# Side chains at the interface of a minibinder and glycine cleavage H protein

The binder covers a surface of the bacterial glycine cleavage system H protein where valines and a phenylalanine form a nonpolar patch, bordered by mostly acidic residues. It is a 65-residue minibinder that lays two helices across this site. All structures and binding outcomes described here are computed, and none has been measured.

Target sequence: MNLPKELRYTEEHEWIEKLDGNKVRIGITDHAQSELGDIVFVELPEADAEVTANEPFGSVESVKTVSELYSPVSGKVLEVNAELEESPENVNDSPYGEGWMIVVEMSDPAQYDQLLSAEEYEKSVNS

Starting binder sequence: SELERLIEKAMREMAKSTMKEIVELERRAEGGEDKAFVKALIESFRAEFRKLRARYNEWARRRAQ

In silico complex, binder last:
Amino acid sequence: MNLPKELRYTEEHEWIEKLDGNKVRIGITDHAQSELGDIVFVELPEADAEVTANEPFGSVESVKTVSELYSPVSGKVLEVNAELEESPENVNDSPYGEGWMIVVEMSDPAQYDQLLSAEEYEKSVNS
Amino acid sequence: SELERLIEKAMREMAKSTMKEIVELERRAEGGEDKAFVKALIESFRAEFRKLRARYNEWARRRAQ
């Protein structure tokens, strides 16, 4: 399973990359994009929106289904990947790179420490 | 099945091609009224695509029986 060791994860298949300060970058895992199939639409919040841990922040839509995106942390959206409006396939082709979705400045940085390691996430997928 | 894969591919290509064109229109729109109309096109297309997806899923489910 393609799971970068330096990332943290949720049971809802989001990955979280720690950036400088209290900022994190968020997307969905290679496993999630594979399960969803070809992604045709991505709905993301606008910059400056508030997100709340374990609540939806957006959605991904494939030919077959729609899945909500759940925020791993609470905070303020600093950046949104505008490329996904025209090129949602970046989520399929490069889930940990060009398929990133939002950058959040965490309001509660301790929430990051509660996220799953790659090993813990892999166990949750395989159980 | 191969037919299911071909239909899914066609649906994906339609969505991608359409969104590429509408996003380009969004970039060219110069004012609130024009931007609002282009956003309405996007919302309308997504709504129609959801209907198409529902019909496809129903058809595919029946074939698996």

Each variant makes one change to the running best, initially the starting binder, and is compared with it.

## Around the target's valines

What does F49→L do in helix 2, where phenylalanine rests on target V40, F41 and V63?

Prediction: The modelled interaction gets weaker. No reliable bound arrangement emerges, possibly because leucine covers too little of the nonpolar patch.

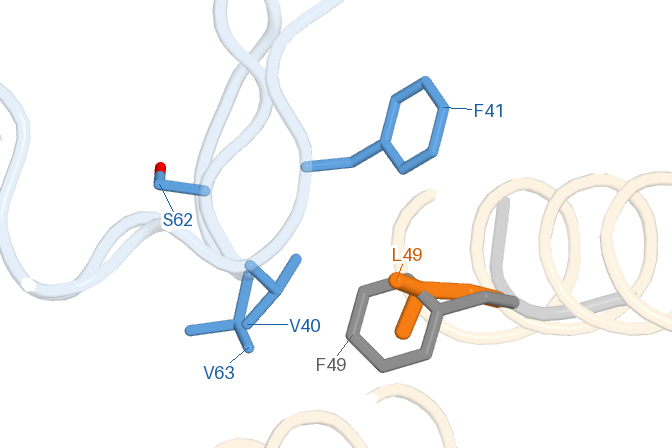
F49→L beside target V40, F41, S62 and V63, with the old side chain gray, the new one orange and target residues blue. Only one of the repeated predictions is pictured each time, with dashes for its possible hydrogen bonds; the text goes by what most predictions agree on, which may be fewer bonds.

In helix 1, E8 touches target V63 and forms a salt bridge with target K64. How does E8→D fare?

Prediction: It is expected to hurt. The binder's placement becomes uncertain; aspartate keeps the charge but may be too short to reach these neighbours.

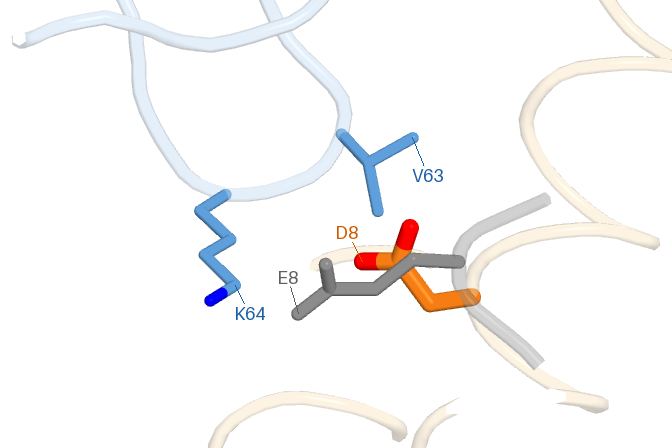
E8→D with target V63 and K64.

What if F49→V puts a branched side chain where the ring meets target V40, F41 and V63?

Prediction: Predicted binding is weaker, again without a dependable model of the complex. Together with leucine, this suggests that nonpolar character alone is insufficient here.

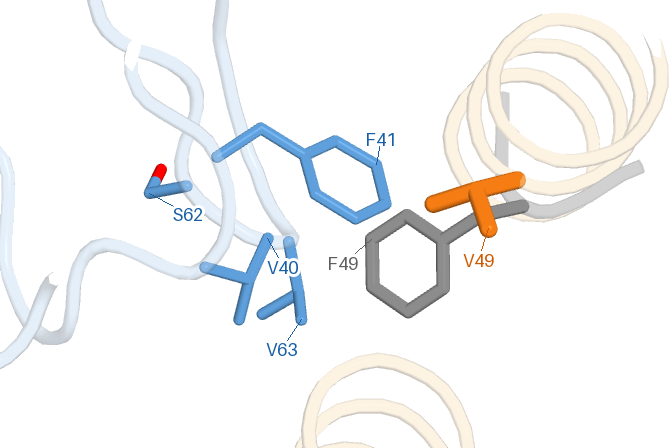
F49→V with target V40, F41, S62 and V63.

## The acidic helices and the neighbouring strand

Binder K16 lies against target E89 in a salt bridge. What follows from K16→N?

Prediction: The change is predicted to be neutral and is not kept. Asparagine only grazes target V40 and P88, so the lost bridge appears to contribute little.

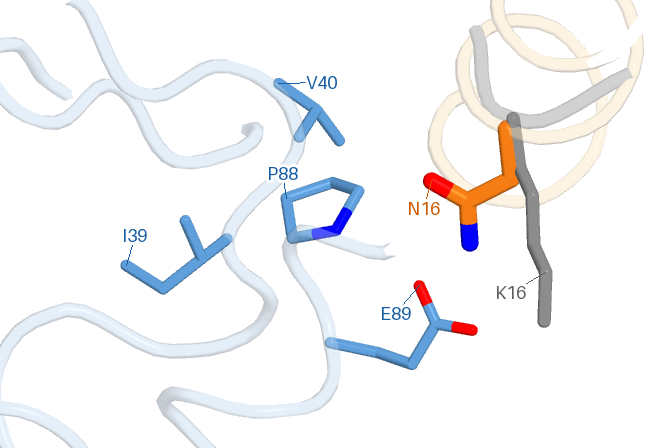
K16→N with target I39, V40, P88 and E89.

How does V23→F affect the stretch of helix 1 where valine touches target E85 and E86?

Prediction: Modelled binding stays about the same, and valine remains. The ring touches both glutamates. Elsewhere, binder E8 gains packing against target K64, while binder K20 loses its packing against target E86.

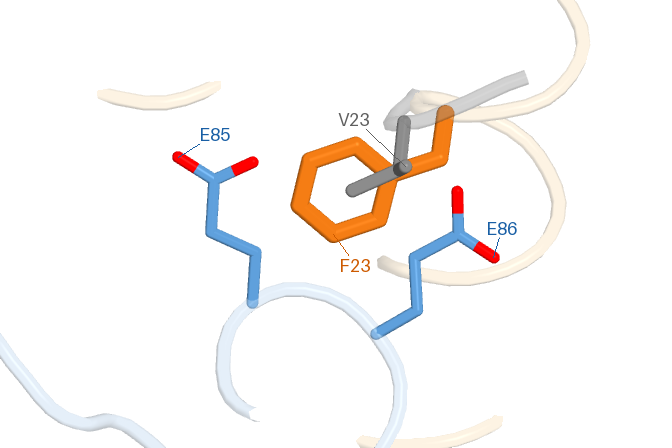
V23→F with target E85 and E86.

In helix 2, F45 sits against target F41. What happens when F45→Y adds a hydroxyl?

Prediction: Expected affinity is essentially unchanged, leaving the starting binder as the running best. Tyrosine preserves the ring contact and finds no additional partner.

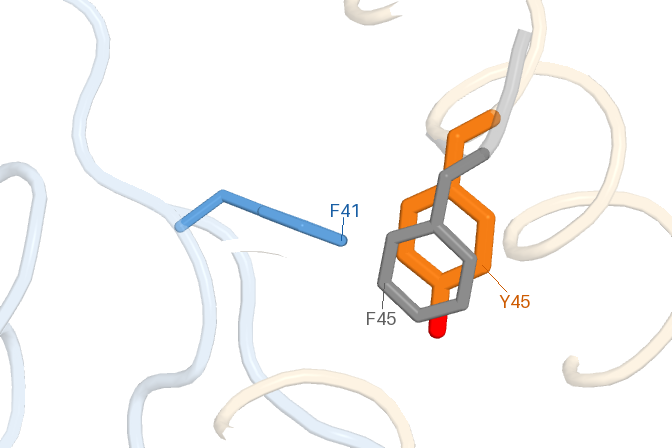
F45→Y with target F41.

What about K16→R, which replaces the lysine paired with target E89 by another positive residue?

Prediction: Predicted binding is much stronger, and this variant becomes the running best. Arginine lies against target E89 and hydrogen-bonds to target N92 and the backbone of target I39, while binder R12 loses contact with target V40. The broad guanidinium group probably connects acceptors that neither lysine nor asparagine can span.

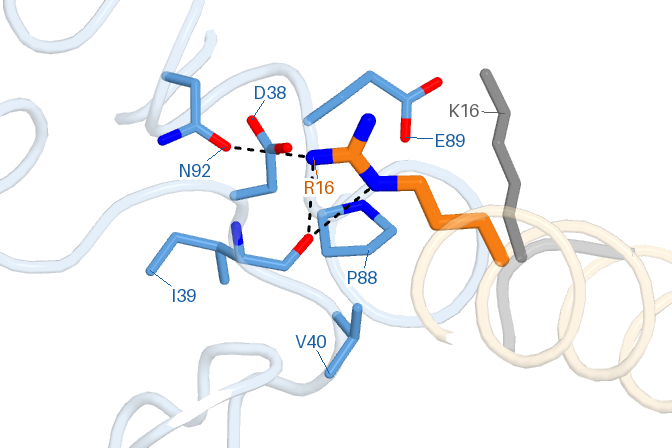
K16→R with target D38, I39, V40, P88, E89 and N92.

## The nonpolar patch

Binder M11, in helix 1, leans on target V63. How does M11→F compare?

Prediction: It is expected to reduce affinity. The ring hardly reaches V63, although binder R53 gains packing against target E61. Flexible methionine may follow this surface more closely.

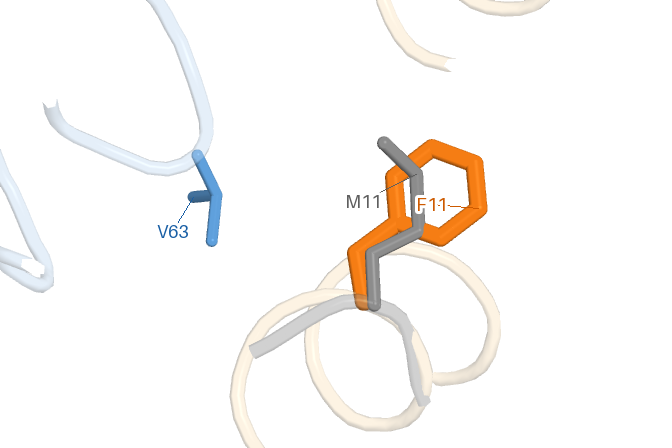
M11→F with target V63.

What is the effect of A15→D, where helix 1 presses a methyl group against target V40?

Prediction: This change is predicted to be strongly deleterious, and the binder can no longer be placed with confidence. A larger, charged group probably crowds the site and sheds water without gaining a partner.

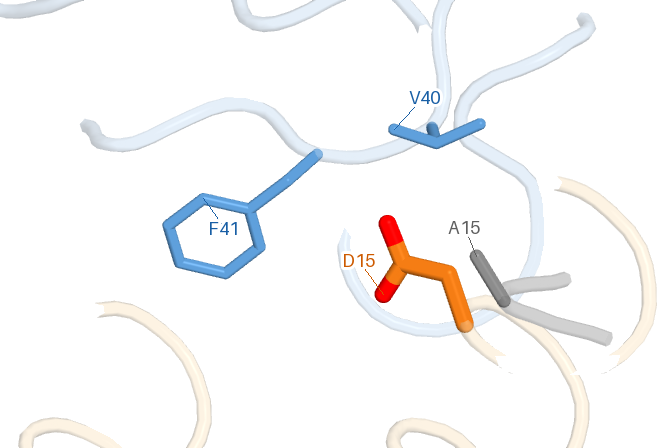
A15→D with target V40 and F41.

With R16 now in the binder, how does F45→Y behave at the ring contact with target F41?

Prediction: This time the modelled interaction gets weaker. Tyrosine still touches F41, so the contacts do not explain the difference. A change that is neutral in one design need not be neutral in another.

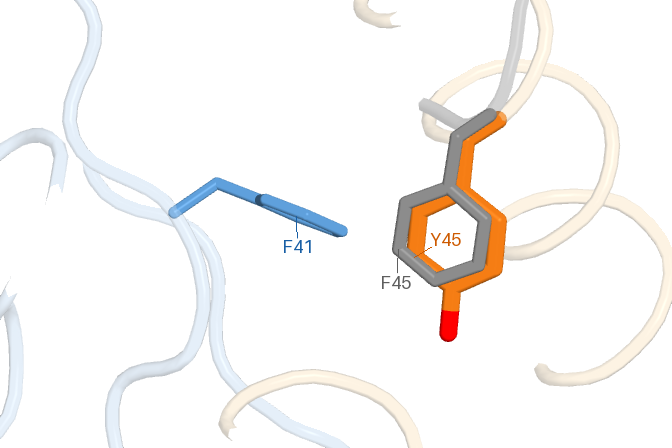
F45→Y beside target F41.

## The edges of the patch

In helix 2, R46 rests on target F41 and forms salt bridges with target E43 and E61. What does R46→K do?

Prediction: It is expected to enhance affinity greatly and is carried forward. Lysine keeps the F41 contact and E43 bridge but loses E61, while binder A15 gains contact with target F41. The slimmer side chain may let the helices settle closer, though the contacts do not fully explain so large a gain.

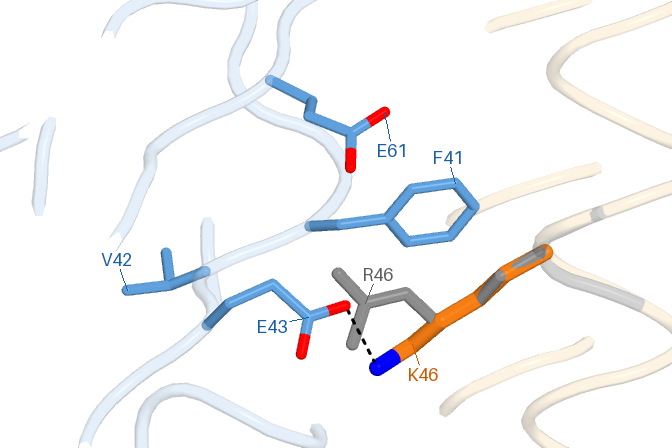
R46→K with target F41, V42, E43 and E61.

One turn away, binder I42 only brushes target E85. What comes of I42→K?

Prediction: The change is predicted to be beneficial and joins the running best. Lysine lies along E85 and forms a salt bridge with it. Binder Y56 also meets target K64, and binder E43 no longer sits close to the like-charged target E43. Better charge matching is the likely reason.

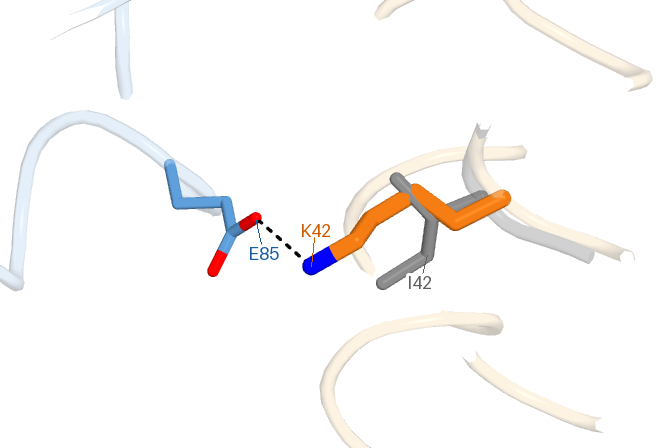
I42→K with target E85.

What if V23→R brings a positive charge to where valine contacts target E85 and E86?

Prediction: Computed binding is weaker. Arginine touches only E86, without a salt bridge, and binder Y56 loses target K64. Valine and phenylalanine both touch the two glutamates, so that packing may matter more here than opposite charge.

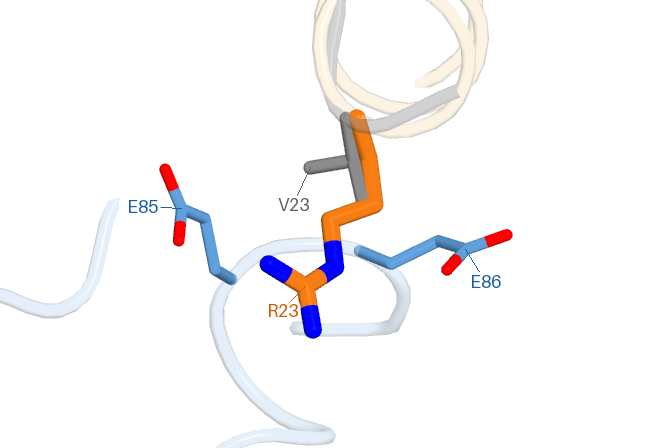
V23→R with target E85 and E86.

Binder E8 now lies against target V63 and K64 without a salt bridge. How does E8→V turn out?

Prediction: The modelled interaction holds steady, and glutamate stays. Valine retains only the V63 contact, while binder F49 gains one with that same residue. Charge therefore seems dispensable here, and aspartate's earlier result may reflect poor packing.

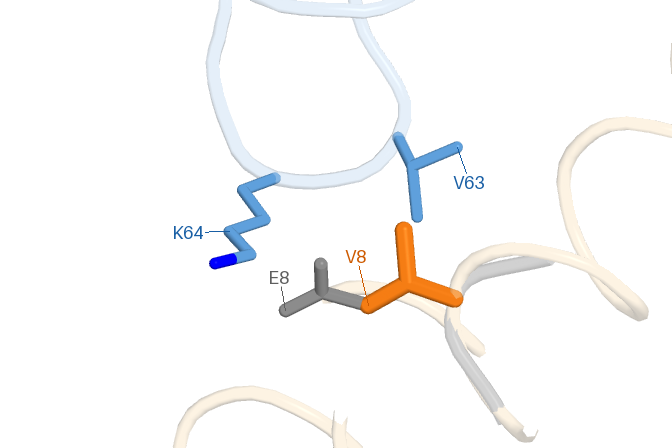
E8→V with target V63 and K64.

## From the target's phenylalanine to its glutamates

Binder K46 touches target F41 and pairs with target E43. What does K46→Y bring?

Prediction: Predicted binding is far weaker. Tyrosine keeps the F41 contact but lacks the E43 bridge that both lysine and arginine make, a likely cause. Binder M19 gains packing against target E85 as binder K42 loses it, and binder Y56 parts from target K64.

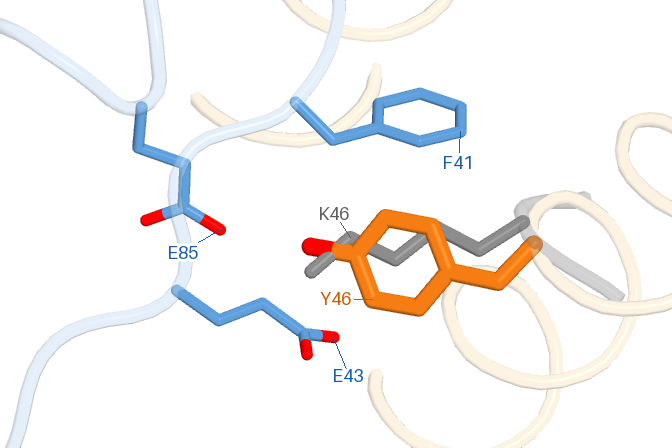
K46→Y with target F41, E43 and E85.

In helix 1, M19 also meets target F41. How does M19→L perform?

Prediction: The swap is expected to hurt. Leucine still touches F41, but binder A15 no longer does, suggesting that the branched side chain alters how the helix sits.

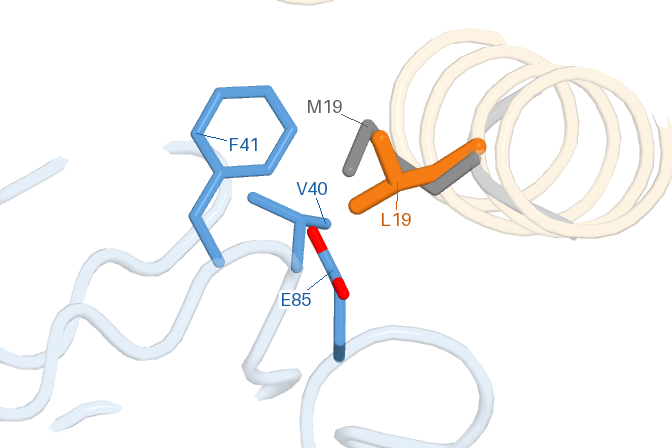
M19→L with target V40, F41 and E85.

Farther along helix 1, R27 forms a salt bridge with target E86. What results from R27→K?

Prediction: It is predicted to be neutral, and arginine is retained. Lysine makes the same bridge, so either positive group appears to serve.

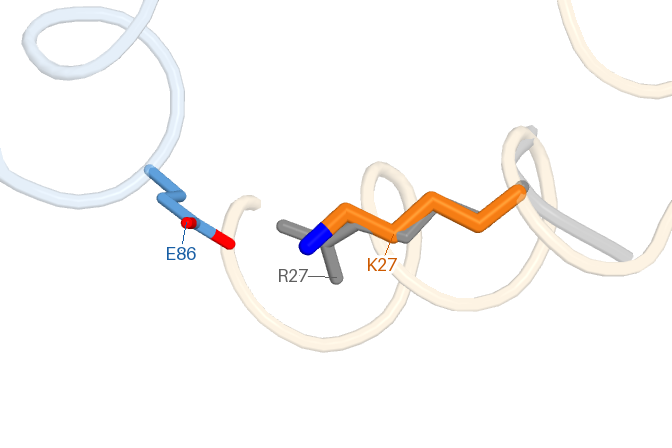
R27→K with target E86.

## The whole interface

The best design overall carries K16→R + I42→K + R46→K. Its interface is modelled with confidence, and its predicted binding is far stronger than that of the starting binder.

Final binder sequence: SELERLIEKAMREMARSTMKEIVELERRAEGGEDKAFVKALKESFKAEFRKLRARYNEWARRRAQ

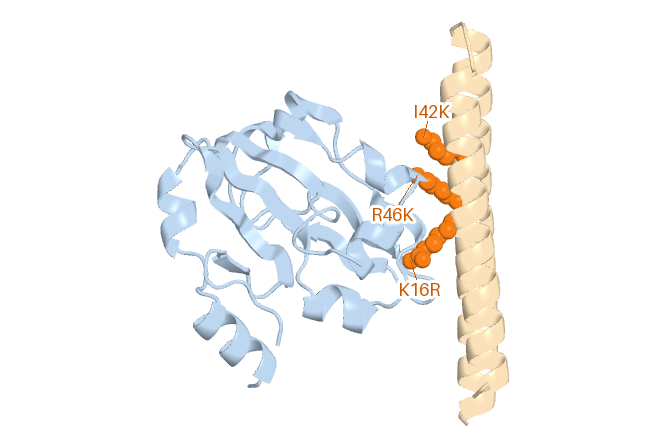
The final complex, with the target pale blue, the binder pale orange and the side chains changed by K16→R + I42→K + R46→K as orange spheres.

The predictions favor a closely fitted nonpolar centre over target V40, F41 and V63. On the binder, that means flexible methionines at 11 and 19, a small alanine at 15, and phenylalanines at 45 and 49.

Around this centre, they favor positive side chains matched to particular target partners: arginine at 16 for the I39 backbone and N92, lysine at 42 for E85, and lysine at 46 for E43. Arginine and lysine look interchangeable at binder position 27, but not at 16 or 46. Binder R12, K20, R50, R53 and N57 add polar contacts whose importance no variant tests.

In the binder, the predictions argue against smaller aliphatic residues at 49, aspartate at 8 or 15, phenylalanine at 11, leucine at 19, and tyrosine at 45 or 46. Arginine at 23 is also disfavored: even on this acidic surface, an added positive charge seems useful only where it can pair with a partner and preserve the packing.